The binder covers a mostly hydrophobic surface on 3-hydroxyisobutyrate dehydrogenase (mitochondrial, from Colletotrichum), where the last helix of the modelled chain lies beside a sheet, with charged residues at the rim. Every structure here, and every gain, loss or tie, is estimated by computation rather than measured.

Target sequence, possibly a single domain: MGLAMATNLQKHLSQKQTPNLRFYNRTESRGAILKQLGGIPSTIRELVANSDIIFLSLSDDAAVESVLVEMLEESPNHLDKKIVVDTTTIQPSTSVKAKLMLQERGANYVAAPVVGTFPTAAKGQLLWILAGKEASVDAVSPYIIGAMGRAAVILGEDVSLASLMKSIA

Starting binder, a 65-residue minibinder: SFSEEIEKKLLRKLKKVPGPNAKEQLKKILEYFKEKGITSPEEMIKYAKKFLKIYKKIRNLMFND

In silico complex, binder last:
Amino acid sequence: MGLAMATNLQKHLSQKQTPNLRFYNRTESRGAILKQLGGIPSTIRELVANSDIIFLSLSDDAAVESVLVEMLEESPNHLDKKIVVDTTTIQPSTSVKAKLMLQERGANYVAAPVVGTFPTAAKGQLLWILAGKEASVDAVSPYIIGAMGRAAVILGEDVSLASLMKSIA
Amino acid sequence: SFSEEIEKKLLRKLKKVPGPNAKEQLKKILEYFKEKGITSPEEMIKYAKKFLKIYKKIRNLMFND
């Protein structure tokens, strides 16, 4: 799922002559296709330091919390005004926790669970369910719609509502 | 009880929308209410109507590839 989204995002960035996607994957095997497309393998520290918008596509709640803890520890002074867009399917309470963890460093959290199969992801046609600050959602939408998704349902600022709606859909 | 009546009403509304797991959906909605401190029947009905509108929109988009 995440590799398909990252691939489509990198293609979108290349077409727009926007800086290349920095990416991190815990599994060393990867990401050769992303590198061939111009993606830049990065540590979490490098990714946070050099990115304004950070997408997460992880396995579960524990993985999200672990990555956020690492971001906070490795980059305590580089998170101000960053936007973390979390596409992971997690519980509503985890979304609230993630938002609060990032908020302490001046960062913004957008809950962004996706609906679709791997073929749908590969075509860049996932349905996105978004919740977060209006300014944050507006800032990230150009990188979602038309690149990684066919449509978005925007639910306002309650990040737990996005995770709830994914869980019942 | 009052709470049981609301739960039955919500379950009936969830069963009207195509999809499995209406009881599991209700459980997740009730947990959301508990975490948000939504305890009055009036608020529960208000939020339930909002949730059904959102749910129907998501379902429609899922099936309009």
């Amino acid at each position: 799922m995440g590799l398909a989204m990252a691939t489509n995002l990198q293609k979108h960035l290349s077409q727009k002559q926007t800086p290349n996607l920095r990416f991190y994957n815990r599994t060393e095997s990867r990401g050769a296709i992303l590198k061939q497309l111009g993606g830049i393998p990065s540590t979490i520290r490098e990714l946070v330091a050099n990115s304004d918008i950070i997408f997460l596509s992880l396995s579960d709640d524990a993985a999200v919390e672990s990555v956020l803890v690492e971001m906070l520890e490795e980059s305590p002074n580089h998170l101000d005004k960053k936007i973390v867009v979390d596409t992971t399917t997690i519980q509503p309470s985890t979304s609230v926790k993630a938002k609060l963890m990032l908020q302490e460093r001046g960062a913004n959290y957008v809950a962004a669970p996706v609906v679709g199969t791997f073929p749908t992801a590969a075509k860049g046609q996932l349905l996105w369910i978004l919740a977060g600050k209006e300014a944050s959602v507006d800032a990230v939408s150009p990188y979602i719609i038309g690149a990684m998704g066919r449509a978005a349902v925007i639910l306002g600022e309650d990040v737990s509502l996005a995770s709830l709606m994914k869980s019942i859909a | 009880s009052f709470s049981e009546e609301i739960e039955k009403k919500l379950l009936r509304k969830l069963k009207k929308v195509p999809g499995p797991n209406a009881k599991e959906q209700l459980k997740k909605i009730l947990e959301y209410f508990k975490e948000k401190g939504i305890t009055s029947p009036e608020e529960m009905i208000k939020y339930a109507k909002k949730f059904l509108k959102i749910y129907k929109k998501i379902r429609n988009l899922m099936f309009n590839d």

The binder's helices 2 and 3 face the target. Each candidate is built on the current lead, initially the starting binder, and compared with it.

## Candidate 1: Y32M

Binder Y32, in helix 2, hydrogen-bonds to target D158 and packs against D158, S160 and L164. Y32M is predicted to be deleterious and is dropped. The variant has no reliable pose, but a flexible methionine probably fills this site less well than an aromatic ring.

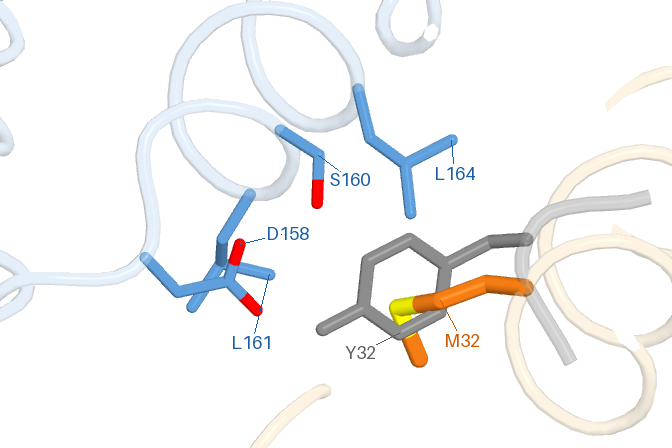
Y32M near target D158, S160, L161 and L164, with the old side chain gray, the new one orange and target residues blue. The close-ups each come from a single predicted structure, whose polar contacts are dashed; the discussion ignores those that don't recur across predictions.

## Candidate 2: K36R

Binder K36, further along helix 2, forms a salt bridge with target D158 and a hydrogen bond to S160. K36R is predicted to be neutral, so the lead stands. Arginine reproduces both interactions, suggesting that either positive side chain serves.

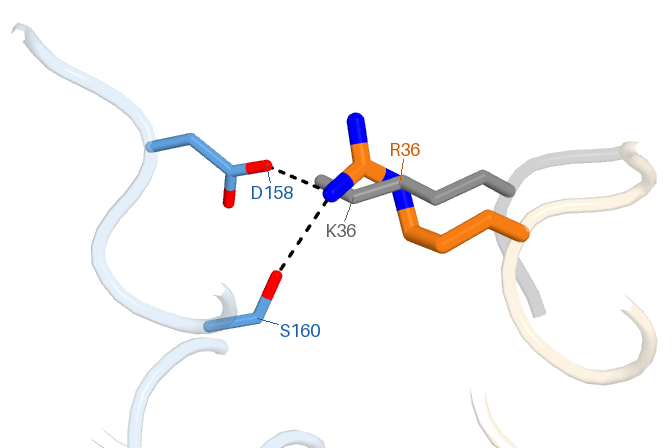
K36R beside target D158 and S160.

## Candidate 3: I29P and K57A

Binder I29 (helix 2) grazes target L164, and K57 (helix 3) grazes V153. With I29P and K57A, predicted affinity falls sharply, and both are discarded. No dependable pose emerges. Proline may disrupt helix 2, though the changes are not tested separately.

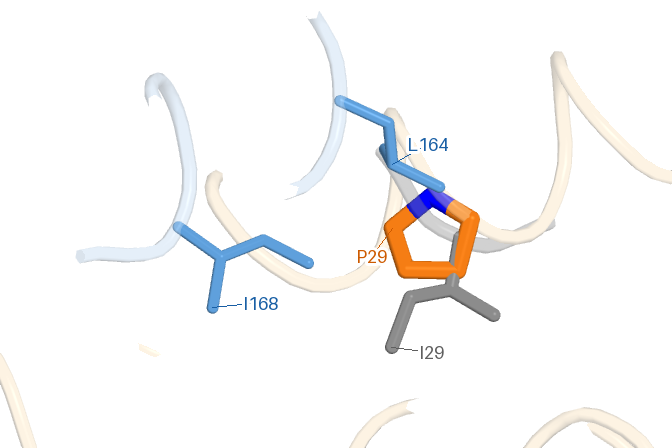
I29P near target L164 and I168.

## Candidate 4: L61F

In helix 3, binder L61 rests on target L127, and its backbone hydrogen-bonds to R150. L61F leaves predicted affinity about level and is not kept. The ring packs against L126, L127 and R150, but the hydrogen bond disappears, perhaps cancelling the wider contact.

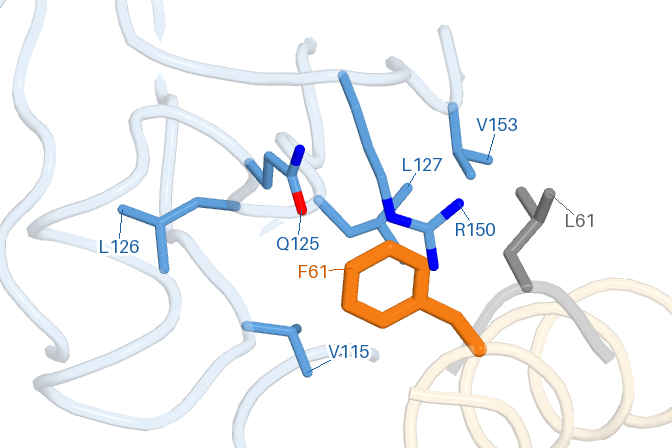
L61F among target V115, Q125, L126, L127, R150 and V153.

## Candidate 5: K28H and Y32W

Binder K28, in helix 2, lies against target S167 and I168 and hydrogen-bonds to the S167 backbone, while Y32 touches D158, S160 and L164. Together, K28H and Y32W are predicted to be beneficial, and this becomes the current lead.

H28 keeps only the packing on S167. W32 gives up D158, packs on P92 and L164, and hydrogen-bonds to S160, while binder I29 settles onto I168. The larger indole plausibly covers more nonpolar surface while still offering a hydrogen-bond donor, but the gain belongs to the pair.

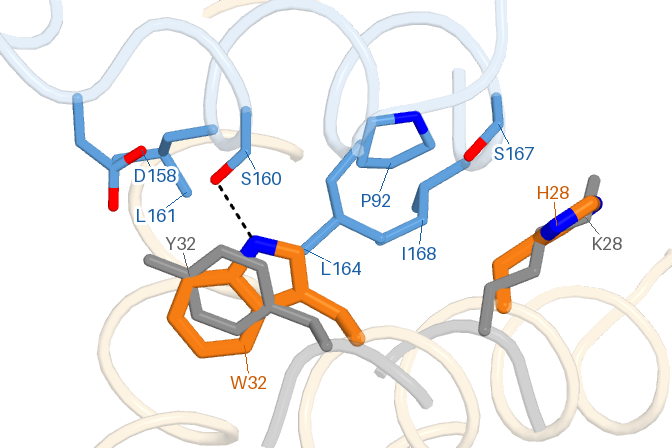
Y32W and K28H with target P92, D158, S160, L161, L164, S167 and I168.

## Candidate 6: L61R

Binder L61 still contacts target L127 and R150. Predicted affinity falls with L61R, so leucine stays. Arginine retains those contacts and adds a hydrogen bond to the target's A152 backbone, so the contacts do not explain the loss. A positive charge near R150 may be unfavorable.

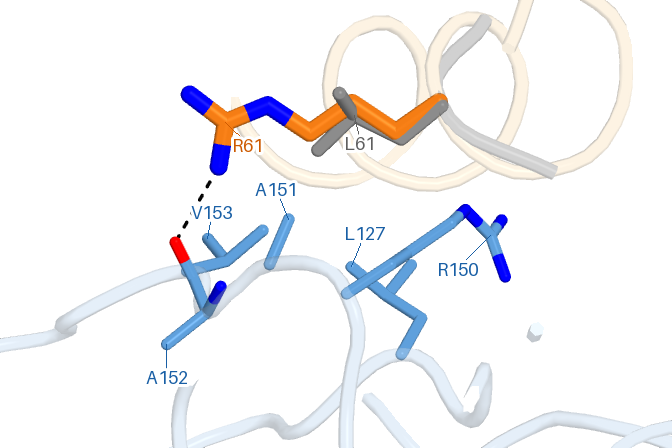
L61R near target L127, R150, A151, A152 and V153.

## Candidate 7: K36R and Y55N

Binder K36 engages target D158 and S160, and Y55 in helix 3 packs against I168 and A169. Combining K36R with Y55N is predicted to be deleterious, and neither is adopted. R36 preserves its interactions, whereas N55 only brushes M165, I168 and A169. Since K36R alone was neutral earlier, losing the ring's packing is the likelier cause.

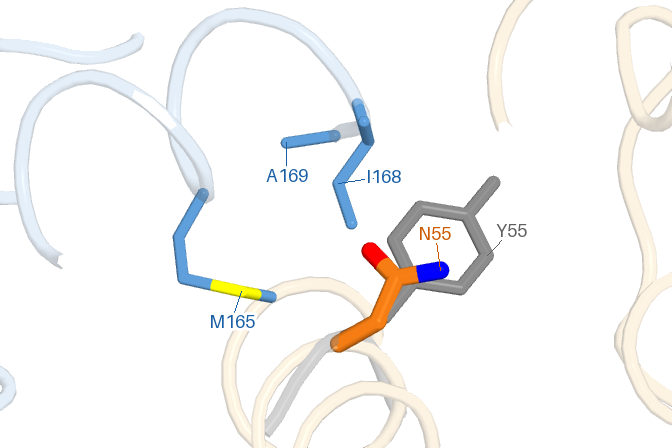
Y55N near target M165, I168 and A169.

## Candidate 8: Q25R and W32S

Binder Q25, in helix 2, packs on target I168 and hydrogen-bonds to its backbone; W32 contacts P92, S160 and L164. Q25R with W32S is predicted to be strongly deleterious, and the lead is unchanged. The pose is too uncertain to read. A tiny serine would leave the indole's site empty, consistent with the Y32M result, though R25 may also contribute.

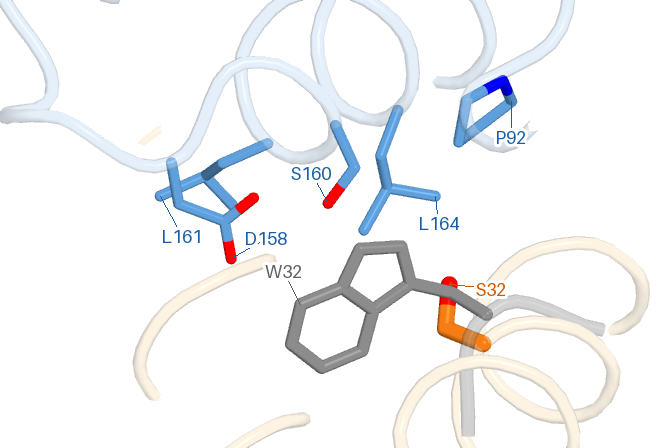
W32S, with the variant laid onto the earlier design's pose, near target P92, D158, S160, L161 and L164.

## Candidate 9: F51I

Binder F51, in helix 3, sits against target L161, L164 and M165. Predicted affinity rises with F51I, which is carried forward. Isoleucine keeps L164 and M165, and binder W32 now packs on L161 and S160. The smaller side chain may let the indole seat more closely, outweighing the loss of the K36 hydrogen bond to S160 and of Y55 packing on A169.

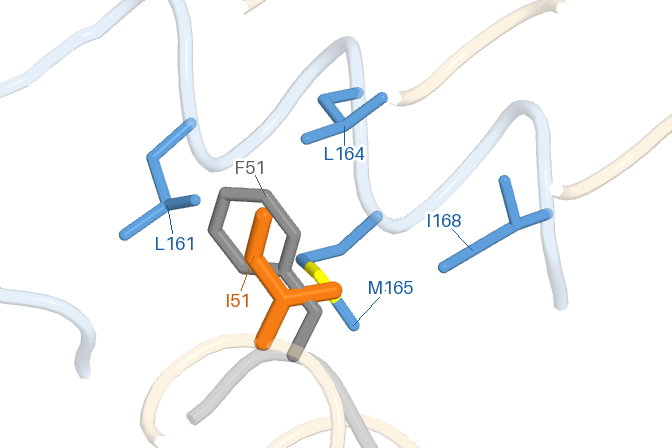
F51I against target L161, L164, M165 and I168.

## Candidate 10: P20F and E35D

Binder P20, in the loop before helix 2, skims target I168 and A169, while E35 in that helix skims P92 and S93. P20F plus E35D is predicted to be deleterious and is set aside. F20 only grazes I168, D35 only grazes S93, and binder D65 gains a salt bridge with target R150. These contacts give no clear reason, though aspartate is a poorer helix former than glutamate.

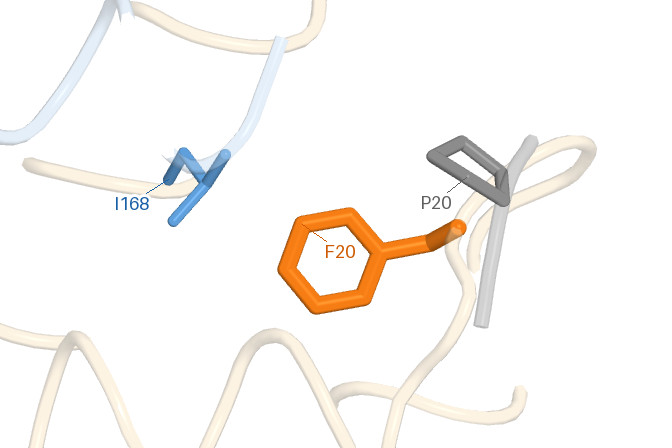
P20F near target I168, with the old binder laid onto the new pose.

## Candidate 11: P20L and Q25W

Binder P20 lightly touches target I168 and A169, and Q25 packs on I168 and bonds to its backbone. Under P20L and Q25W, predicted affinity falls, so the lead holds. L20 makes no lasting contact, and W25 keeps the glutamine's interactions. However, binder I29 comes off I168 and W32 loses its packing on S160, hinting that the added bulk shifts helix 2.

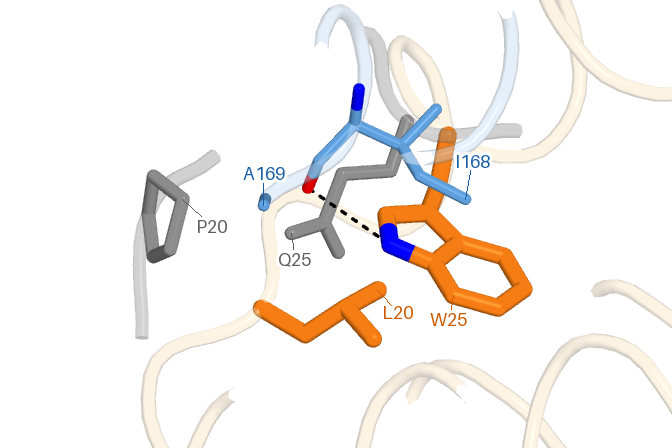
Q25W and P20L near target I168 and A169.

## Candidate 12: I58F

Binder I58, in helix 3, nestles against target I129 and M165. I58F causes a large fall in predicted affinity and is rejected. The ring reaches V115, L127, I129 and A169, but both it and binder I51 lose M165. It is probably too large for this spot and displaces the neighboring packing.

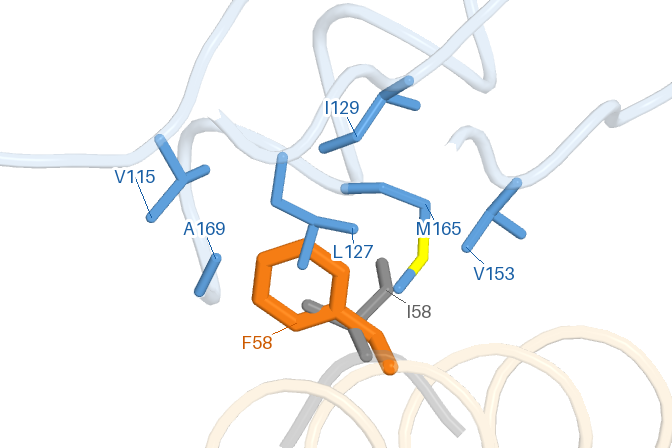
I58F among target V115, L127, I129, V153, M165 and A169.

## Candidate 13: P18M and D65N

Binder P18, in helix 1, has no persistent target contact, and the terminal D65 makes a backbone hydrogen bond to target R150. P18M with D65N is predicted to be beneficial, giving a new lead. M18 grazes I168 and N65 grazes R150; binder Y55 regains A169, while H28 leaves S167. These small shifts do not clearly explain the gain or assign it to either change.

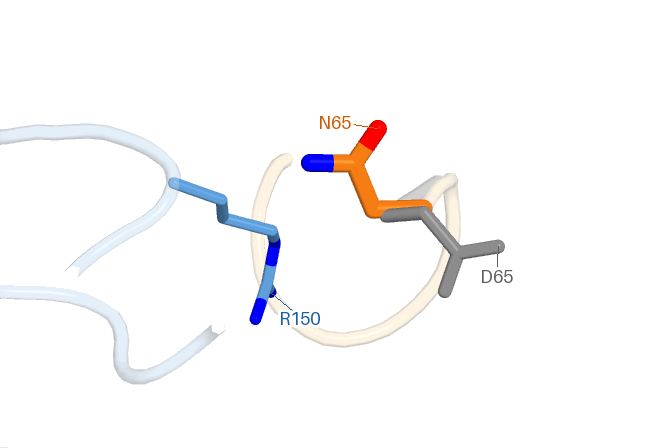
D65N beside target R150.

## Candidate 14: P41H and K46R

Binder P41 and K46, both in helix 3, make no stable contact with the target. The predicted effect of P41H and K46R is neutral, and neither is retained. The new residues also stay off the interface, which probably accounts for the tie.

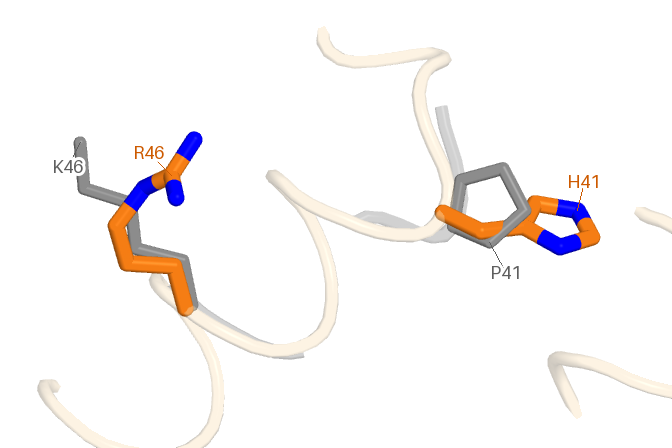
P41H and K46R, with no target residue close enough to draw.

## Candidate 15: N21K and Q25A

Binder N21, in helix 2, has no regular target partner, while Q25 contacts target I168. Predicted affinity holds steady with N21K and Q25A, and the lead stays. K21 brushes A169, and A25 packs on I168 without the hydrogen bond, which therefore seems dispensable here. Binder I29 and Y55 lose I168, while H28 regains S167.

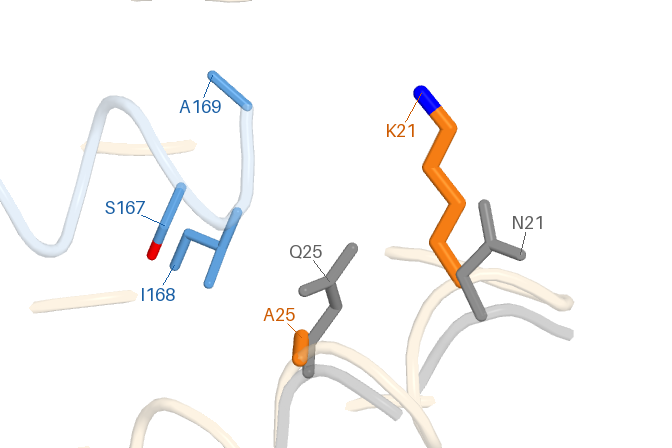
Q25A and N21K near target S167, I168 and A169.

## Candidate 16: P20G

In the current lead, binder P20 no longer keeps contact with the target. P20G is predicted to be neutral and is not taken up. Glycine makes no steady contact either, so the loop apparently does not need proline's rigidity.

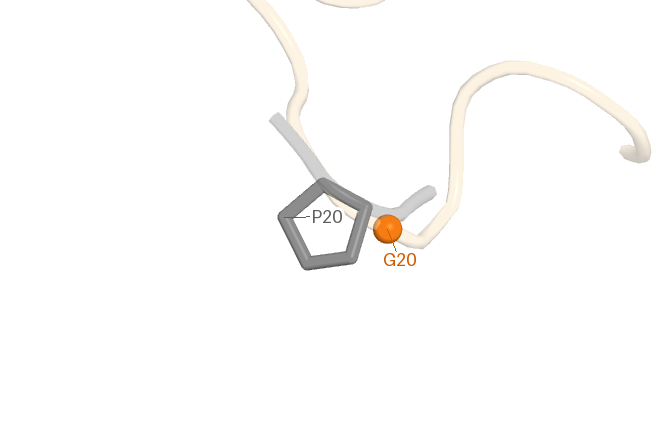
P20G, with no target residue near enough to show.

## Candidate 17: K9R and N21K

Neither binder K9 (helix 1) nor N21 touches the target consistently. K9R with N21K leaves predicted affinity essentially unchanged, and the lead remains. Both replacements stay clear of the target, the likely reason they matter little.

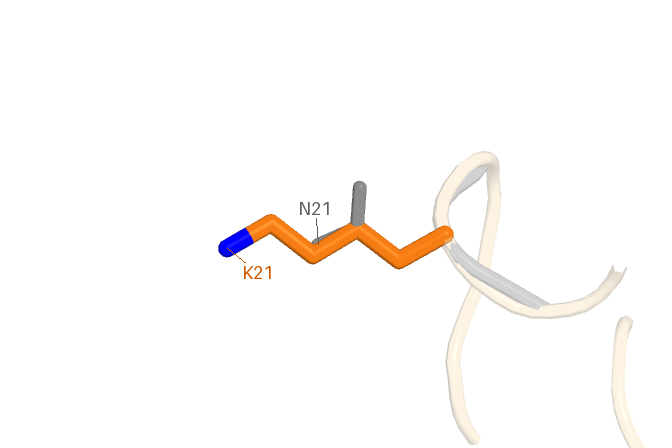
N21K, with no target residue within drawing range.

## The resulting design

Candidate 13 is the best overall, carrying P18M, K28H, Y32W, F51I and D65N. Its predicted affinity is far above that of the starting binder, and its interface is modelled with confidence.

Final binder: SFSEEIEKKLLRKLKKVMGPNAKEQLKHILEWFKEKGITSPEEMIKYAKKILKIYKKIRNLMFNN

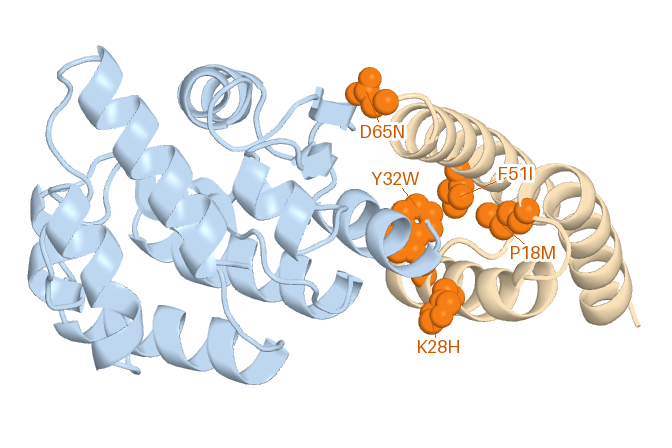
The whole final complex, with the target pale blue, the binder pale orange and the side chains that differ from the start as orange spheres.

## What this target wants

The predictions favor closely fitted hydrophobic packing around target L161, L164, M165 and I168. On binder helix 2, they favor a large aromatic at position 32, where tryptophan covers P92, L161 and L164 and hydrogen-bonds to S160. A positive residue at 36 pairs with D158. Binder Q25, H28 and I29 surround target I168, although position 25 appears to tolerate alanine.

On helix 3, the predictions favor isoleucine over phenylalanine at 51 and 58, both against target M165, and tyrosine over asparagine at 55, against I168 and A169. Leucine or phenylalanine suits 61, on L127. Binder I54 (on L155, L161 and M165) and M62 (on V115) extend this nonpolar face but were never varied.

The predictions argue against a positive charge at 61 and methionine at 32. From paired changes, they also suggest avoiding serine at 32, proline within helix 2 and bulky residues at 20 or 25. Extra contacts alone are not enough, since several variants gain hydrogen bonds, salt bridges or packing and still fall in predicted affinity.